Minibinder mutations against an Actinomycetes DUF6036 domain-containing protein

Target, the DUF6036 domain-containing protein (possibly one domain of it): MTRQQLAHLLRRACAVVGDVDVLVLGSQSILGSFDENELPPQATASQEADIAFVNDPARDKADHVDVAIGEMSDFHRSNGVYAEGVHIDTAILPNGWRDRLVSWTVESSRPAKPRFLEPHDLAVAKLAAGREKDKAFVAALIRSGLLDVGVIQARVLLLPEETDPRIGQRIAAWLNYYGAGNHSS

Starting binder, 66 residues: LNPKERTFYGGMIMLKILFKRFVDEMREEVGLTADEAVKLLDAFDEIKNKIVSDFDKKMAEEKALQ

Structure prediction before any mutation:
Amino acid sequence: MTRQQLAHLLRRACAVVGDVDVLVLGSQSILGSFDENELPPQATASQEADIAFVNDPARDKADHVDVAIGEMSDFHRSNGVYAEGVHIDTAILPNGWRDRLVSWTVESSRPAKPRFLEPHDLAVAKLAAGREKDKAFVAALIRSGLLDVGVIQARVLLLPEETDPRIGQRIAAWLNYYGAGNHSS
Amino acid sequence: LNPKERTFYGGMIMLKILFKRFVDEMREEVGLTADEAVKLLDAFDEIKNKIVSDFDKKMAEEKALQ
């Protein structure tokens, strides 16, 4: 999606939930760091923005997002984009990711104060999920020079101790294989 | 949208909300890994998309007969 589409969605999410501290996860978190014109097509293809709130232990805020602006909502039909309400704890993220969050200056998102994953933390979360579309997303950003493989490798070492060790091993194997020149374009 | 369509799409929205809560509870109750939870949510979305596609096709056929 575009930054303007995401800004409109974030403003509505803020209004529906009554919380300005909106956290963007998933692929469209990349729009916090880059304009859509700087990004490869694989990075902007999604109509979905994954949205979380720091204070949502009962998932009430996430559910309100799904009803009001989720997939198949009237908002989705009118705007061609939608949100998915997610819980912060469902993402596999490197330690220190909260301190690396990115803000943006897009005025049309006000009064929302959105935060976005730093691009290399986003890459680790995508590779931890490990779907072919997630790998294609990360590969496209690396090929475009927007991600550094060495920084991704360093962030994998920051995965929480309780993380399944197979996740880190799989990411490391994929990064080594990608460095051998086998990637999607 | 007609009342049949609104009921169907509203039901699918609620079903997804409830399924996501169910998967989250299963992580604690039966010890689902993050990978297993992702697979369940992906499988749910694939099945949901097929059901929605079939419904949309049926609605288009009904409207064409009128």

The site was rich in charged residues. Binder helix 1 lay along the target's acidic D60, D63, D66, E71, D74 and E84, and also met M72 and R59. Helix 2 reached target E71, I92 and R131. All structures and binding outcomes here were computed predictions, not measurements. Mutations refer to the binder, and each design was compared with the working design, the best one up to that point.

1. D42Q was predicted to bind much worse. In helix 2, D42 had formed a salt bridge with target R131, and with glutamine the binder could not be placed reliably. A neutral amide can hydrogen-bond to arginine, but the negative charge was probably needed.

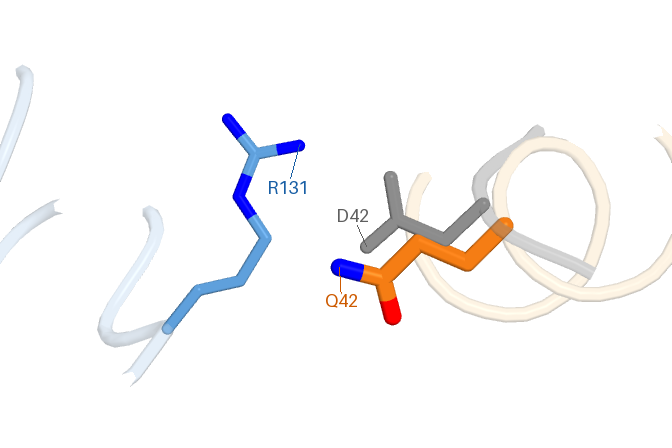
D42Q overlaid on the earlier pose beside target R131, with the old side chain gray, the new one orange and target residues blue. Throughout, dashed lines are the polar contacts of just the one model drawn; the text goes by what most predictions agree on, which may be fewer bonds.

2. A34Y sent computed binding sharply down. The small helix 2 alanine had rested against target I92. The tyrosine variant had no dependable bound arrangement, so there were no new contacts to explain the loss.

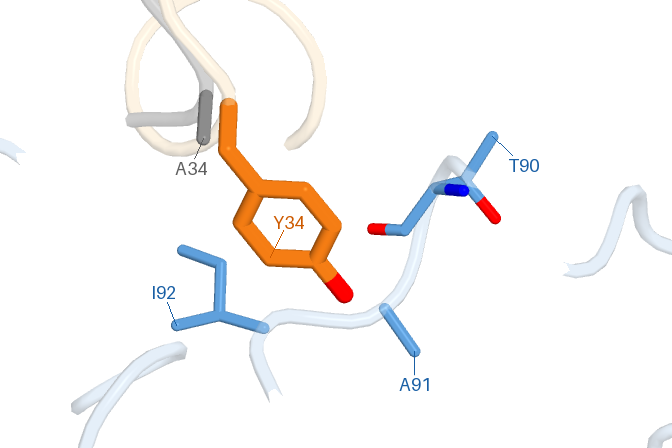
A34Y laid onto the earlier pose, with target T90, A91 and I92.

3. D24R/K48S was computed to be strongly unfavorable. Binder D24 had paired with target R59, and binder K48 with target E71; the variant's placement was uncertain. Arginine may have repelled R59, and serine could not replace lysine's charge, but this design did not separate the effects.

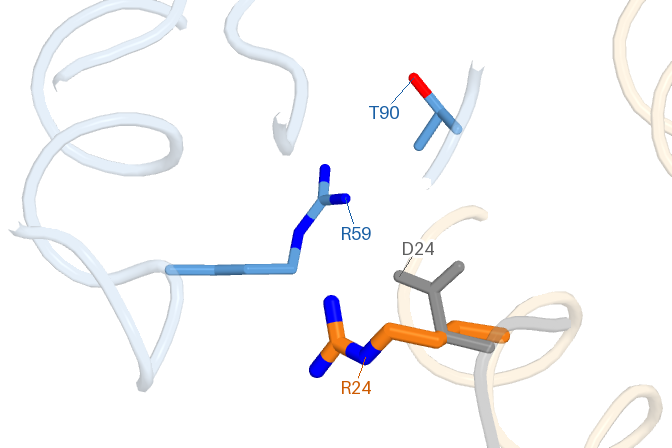
D24R with target R59 and T90.

4. D24Q was predicted to bind better and entered the working design. This helix 1 position kept its packing against target R59 while exchanging the salt bridge for a hydrogen bond. A neutral polar partner apparently sufficed, though the contacts did not show why it was preferred.

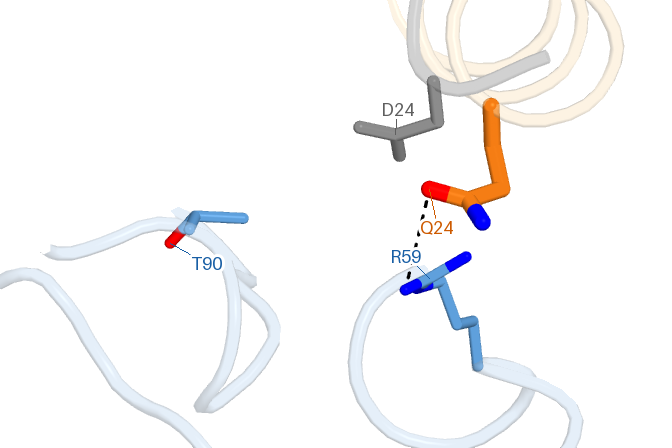
D24Q with target R59 and T90.

5. With K20R/E28Y, computed binding went far down. Binder K20 had bridged target D66 and E84 and hydrogen-bonded to the backbone of G85. Arginine kept the bridges but not the backbone bond, and binder R6 lost its bridge to target D74. Position 28 had no steady contact in either form. Arginine's broader tip may have fitted poorly, although E28Y could also have contributed.

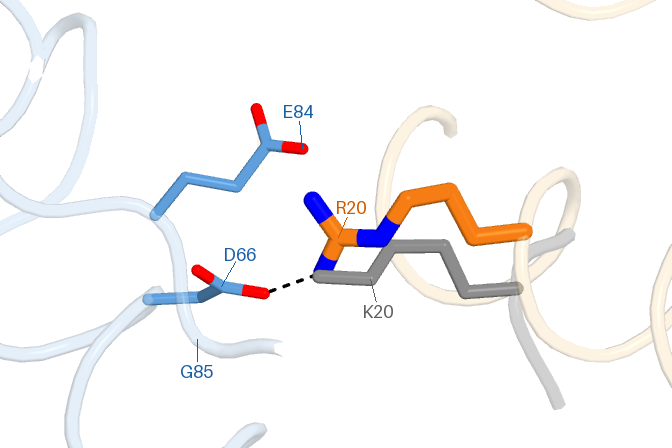
K20R with target D66, E84 and G85.

6. K58N left computed binding about the same and was not kept. Neither side chain at this helix 2 position engaged the target consistently, which probably explained the tolerance.

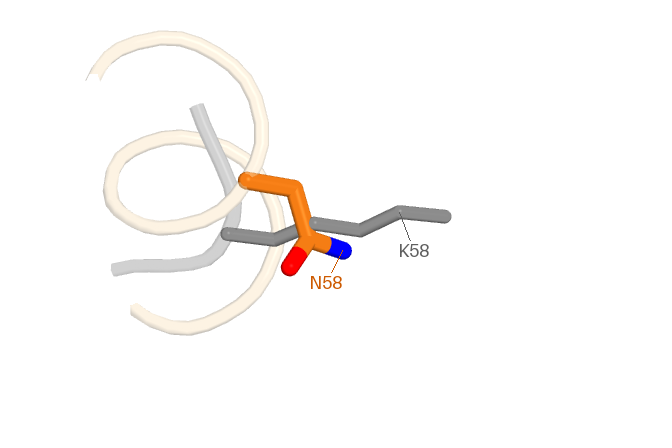
K58N, with no target residue near enough to draw.

7. The K48N design was predicted to bind far worse. Asparagine, shorter and uncharged, could not reproduce lysine's salt bridge to target E71, and no convincing complex emerged. As a single mutation, it pointed to K48 itself as an anchor.

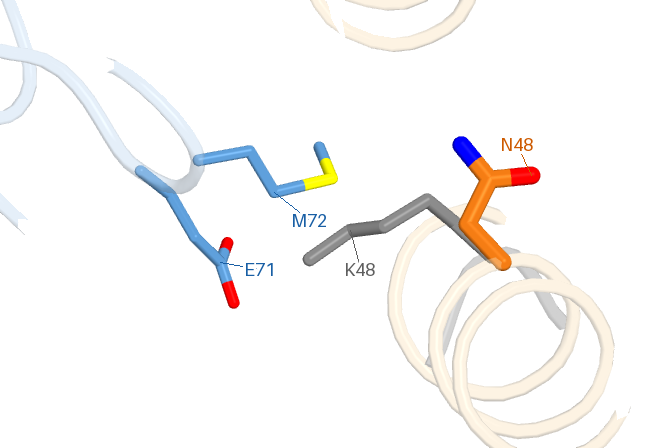
K48N with target E71 and M72.

8. V30E/D56E was computed to be favorable, and both mutations were carried forward. Neither loop position 30 nor helix 2 position 56 had lasting target contact before or after. Elsewhere, binder D35 gained a salt bridge to target R170, and binder V38 came to lie against target R131. The benefit may have been indirect, through the seating of helix 2, and could not be assigned to either mutation.

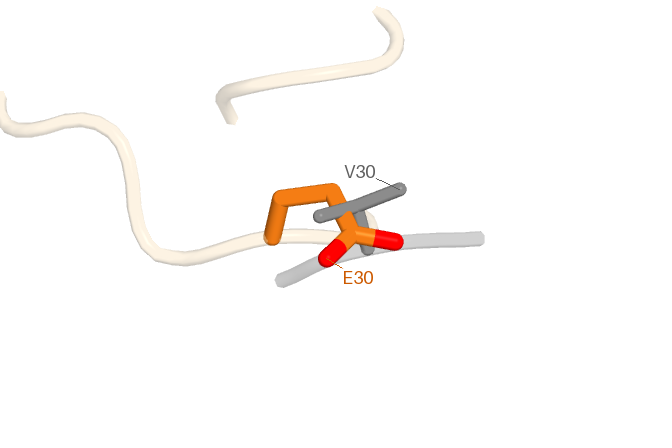
V30E, with no target residue near enough to draw.

9. Computed binding fell steeply with L1W/D42Y. Tryptophan extended the N-terminal contact from target R77 to M72 and S73 as well. Tyrosine lay against target A129 and R131 but lacked aspartate's salt bridge to R131. Binder D35 traded its bridge to target R170 for contact with I167, and binder V38 left R131. Losing the charge at 42 was a plausible cause, as with D42Q, but L1W was never tested alone.

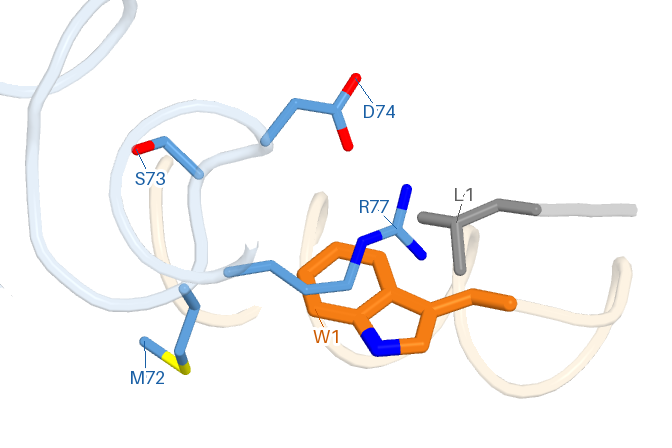
L1W with target M72, S73, D74 and R77.

10. K20D was computed to be highly unfavorable, and the binder's position became uncertain. The mutation put a negative charge where lysine had joined target D66, E84 and the G85 backbone, probably turning attraction into repulsion.

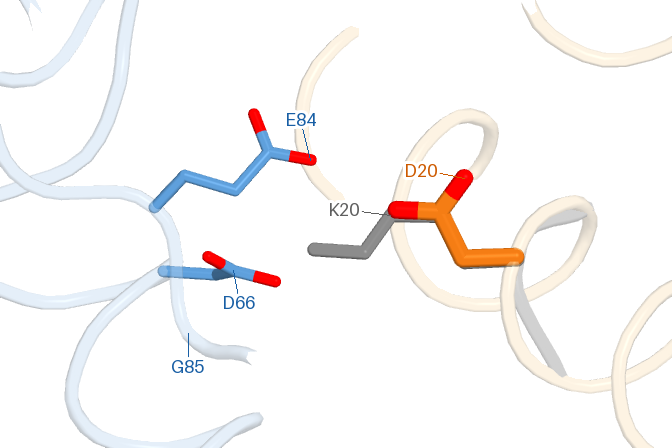
K20D overlaid on the earlier pose, with target D66, E84 and G85.

11. With A34F, computed binding went up, and the mutation joined the working design. Alanine had by then only grazed target I92, whereas phenylalanine nestled against I92, A128, A129 and I167. Binder K48 also gained packing against target E71. The ring probably filled a hydrophobic pocket. Burying a hydroxyl there might explain the A34Y result, although tyrosine had been tried before D24Q and V30E/D56E were present.

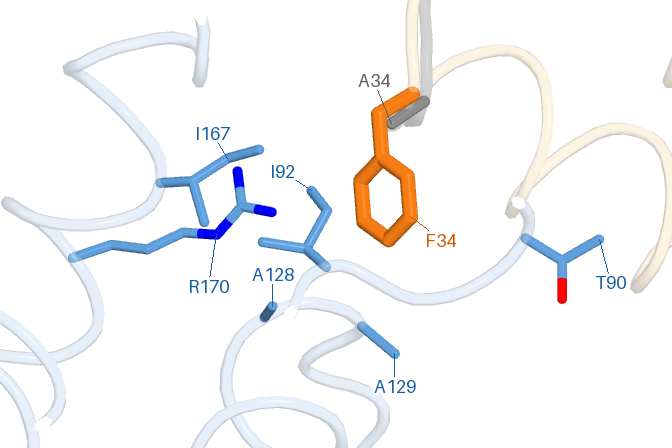
A34F with target T90, I92, A128, A129, I167 and R170.

12. K48H was predicted to bind much worse. Lysine had both lain against target E71 and paired with its charge, while the histidine variant could not be positioned with confidence. Histidine is shorter and mostly neutral at physiological pH, so this again suggested a need for reach and positive charge.

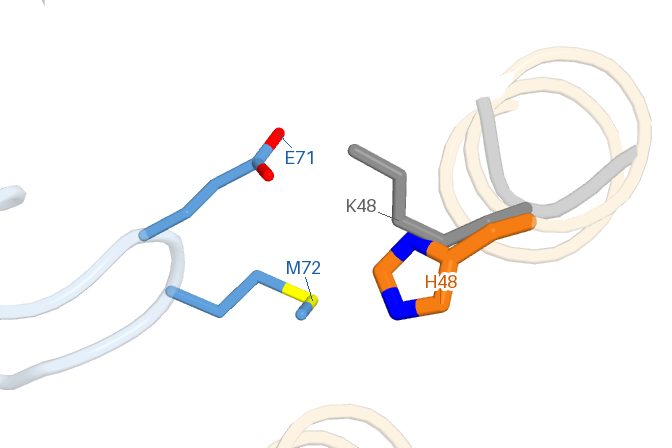
K48H laid onto the earlier pose, with target E71 and M72.

13. R6H/F34G lowered computed binding. Histidine made no consistent contact where arginine had bridged to target D74, and glycine vacated the hydrophobic pocket, only brushing target I92. Binder K20 and K48 also lost their packing against target E84 and E71, respectively. Either mutation could have contributed.

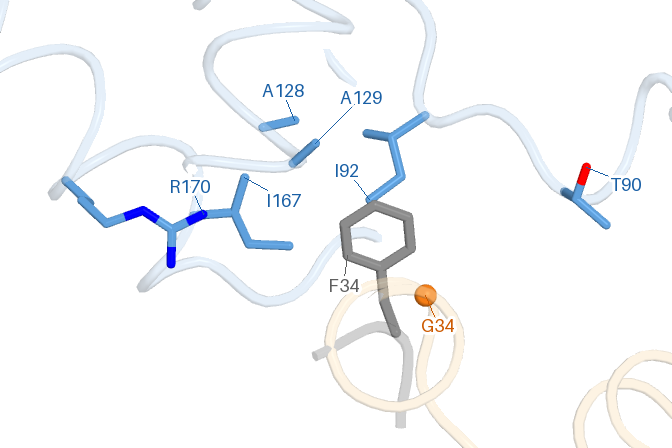
F34G with target T90, I92, A128, A129, I167 and R170.

14. M12A/I17N was computed to be unfavorable. Alanine still touched target M72, as methionine had, while asparagine replaced isoleucine's packing against target D63 and D66 with hydrogen bonds. Binder K48 lost its packing against target E71. The new bonds may not have repaid the loss of nonpolar surface on helix 1, but neither mutation was isolated.

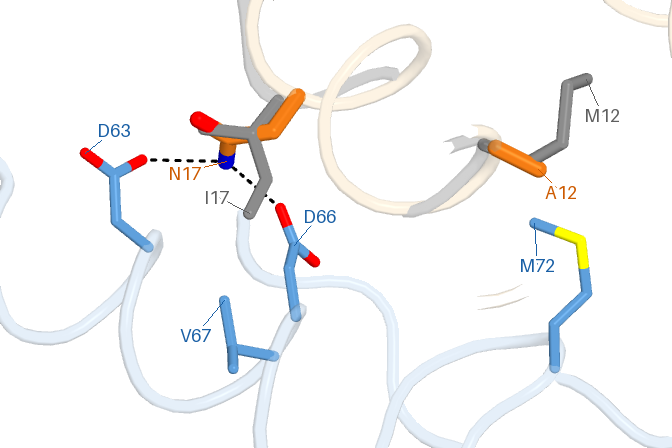
I17N and M12A with target D63, D66, V67 and M72.

15. L1M/R21K was predicted to bind far worse, with no reliable bound structure. Binder L1 had leaned on target R77, and binder R21 had bridged target D60 and D63 while hydrogen-bonding to the A58 backbone. Lysine kept the charge but perhaps could not span these partners as arginine's forked end did. A contribution from L1M remained possible.

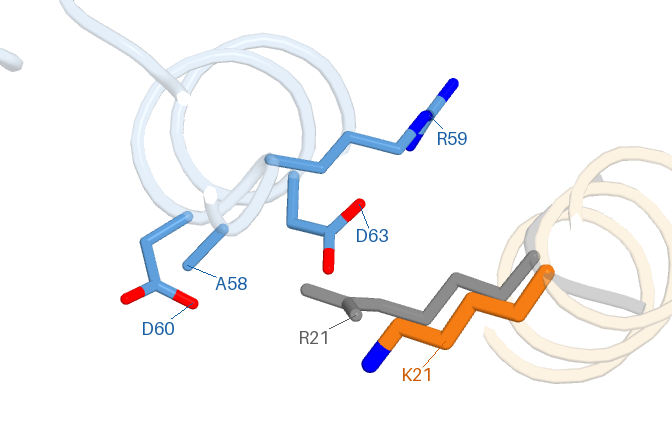
R21K overlaid on the earlier pose, with target A58, R59, D60 and D63.

The best overall was design 11, carrying D24Q/V30E/A34F/D56E. It was predicted to bind far better than the starting binder, and its interface was modelled with confidence.

Final sequence: LNPKERTFYGGMIMLKILFKRFVQEMREEEGLTFDEAVKLLDAFDEIKNKIVSDFEKKMAEEKALQ

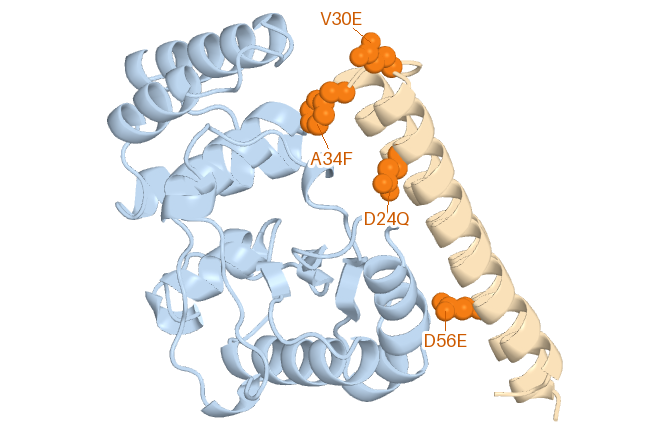
The final complex, with the target pale blue, the binder pale orange and side chains that differ from the start as orange spheres.

The predictions favored a binder that met the target's acidic stretch with long, positive side chains: K20 at target D66 and E84, K48 at target E71, and probably R21 at target D60 and D63. Binder R6 and K16 also formed salt bridges, while M12, I13 and I17 supplied nonpolar packing, though none of these was tested alone. Opposite target R59, neutral glutamine at position 24 was preferred to aspartate.

On helix 2, the predictions favored phenylalanine at 34 for the target's hydrophobic pocket and an acid at 42 for target R131. They also favored the V30E/D56E pair, which came with contacts from binder D35 and V38 to target R170 and R131. They argued against neutralizing D42 or K48, reversing the charge of K20, and, at least in the starting binder, placing tyrosine at 34. Even lysine–arginine exchanges at 20 and 21 called for caution, since each appeared in a double mutant predicted to bind far worse.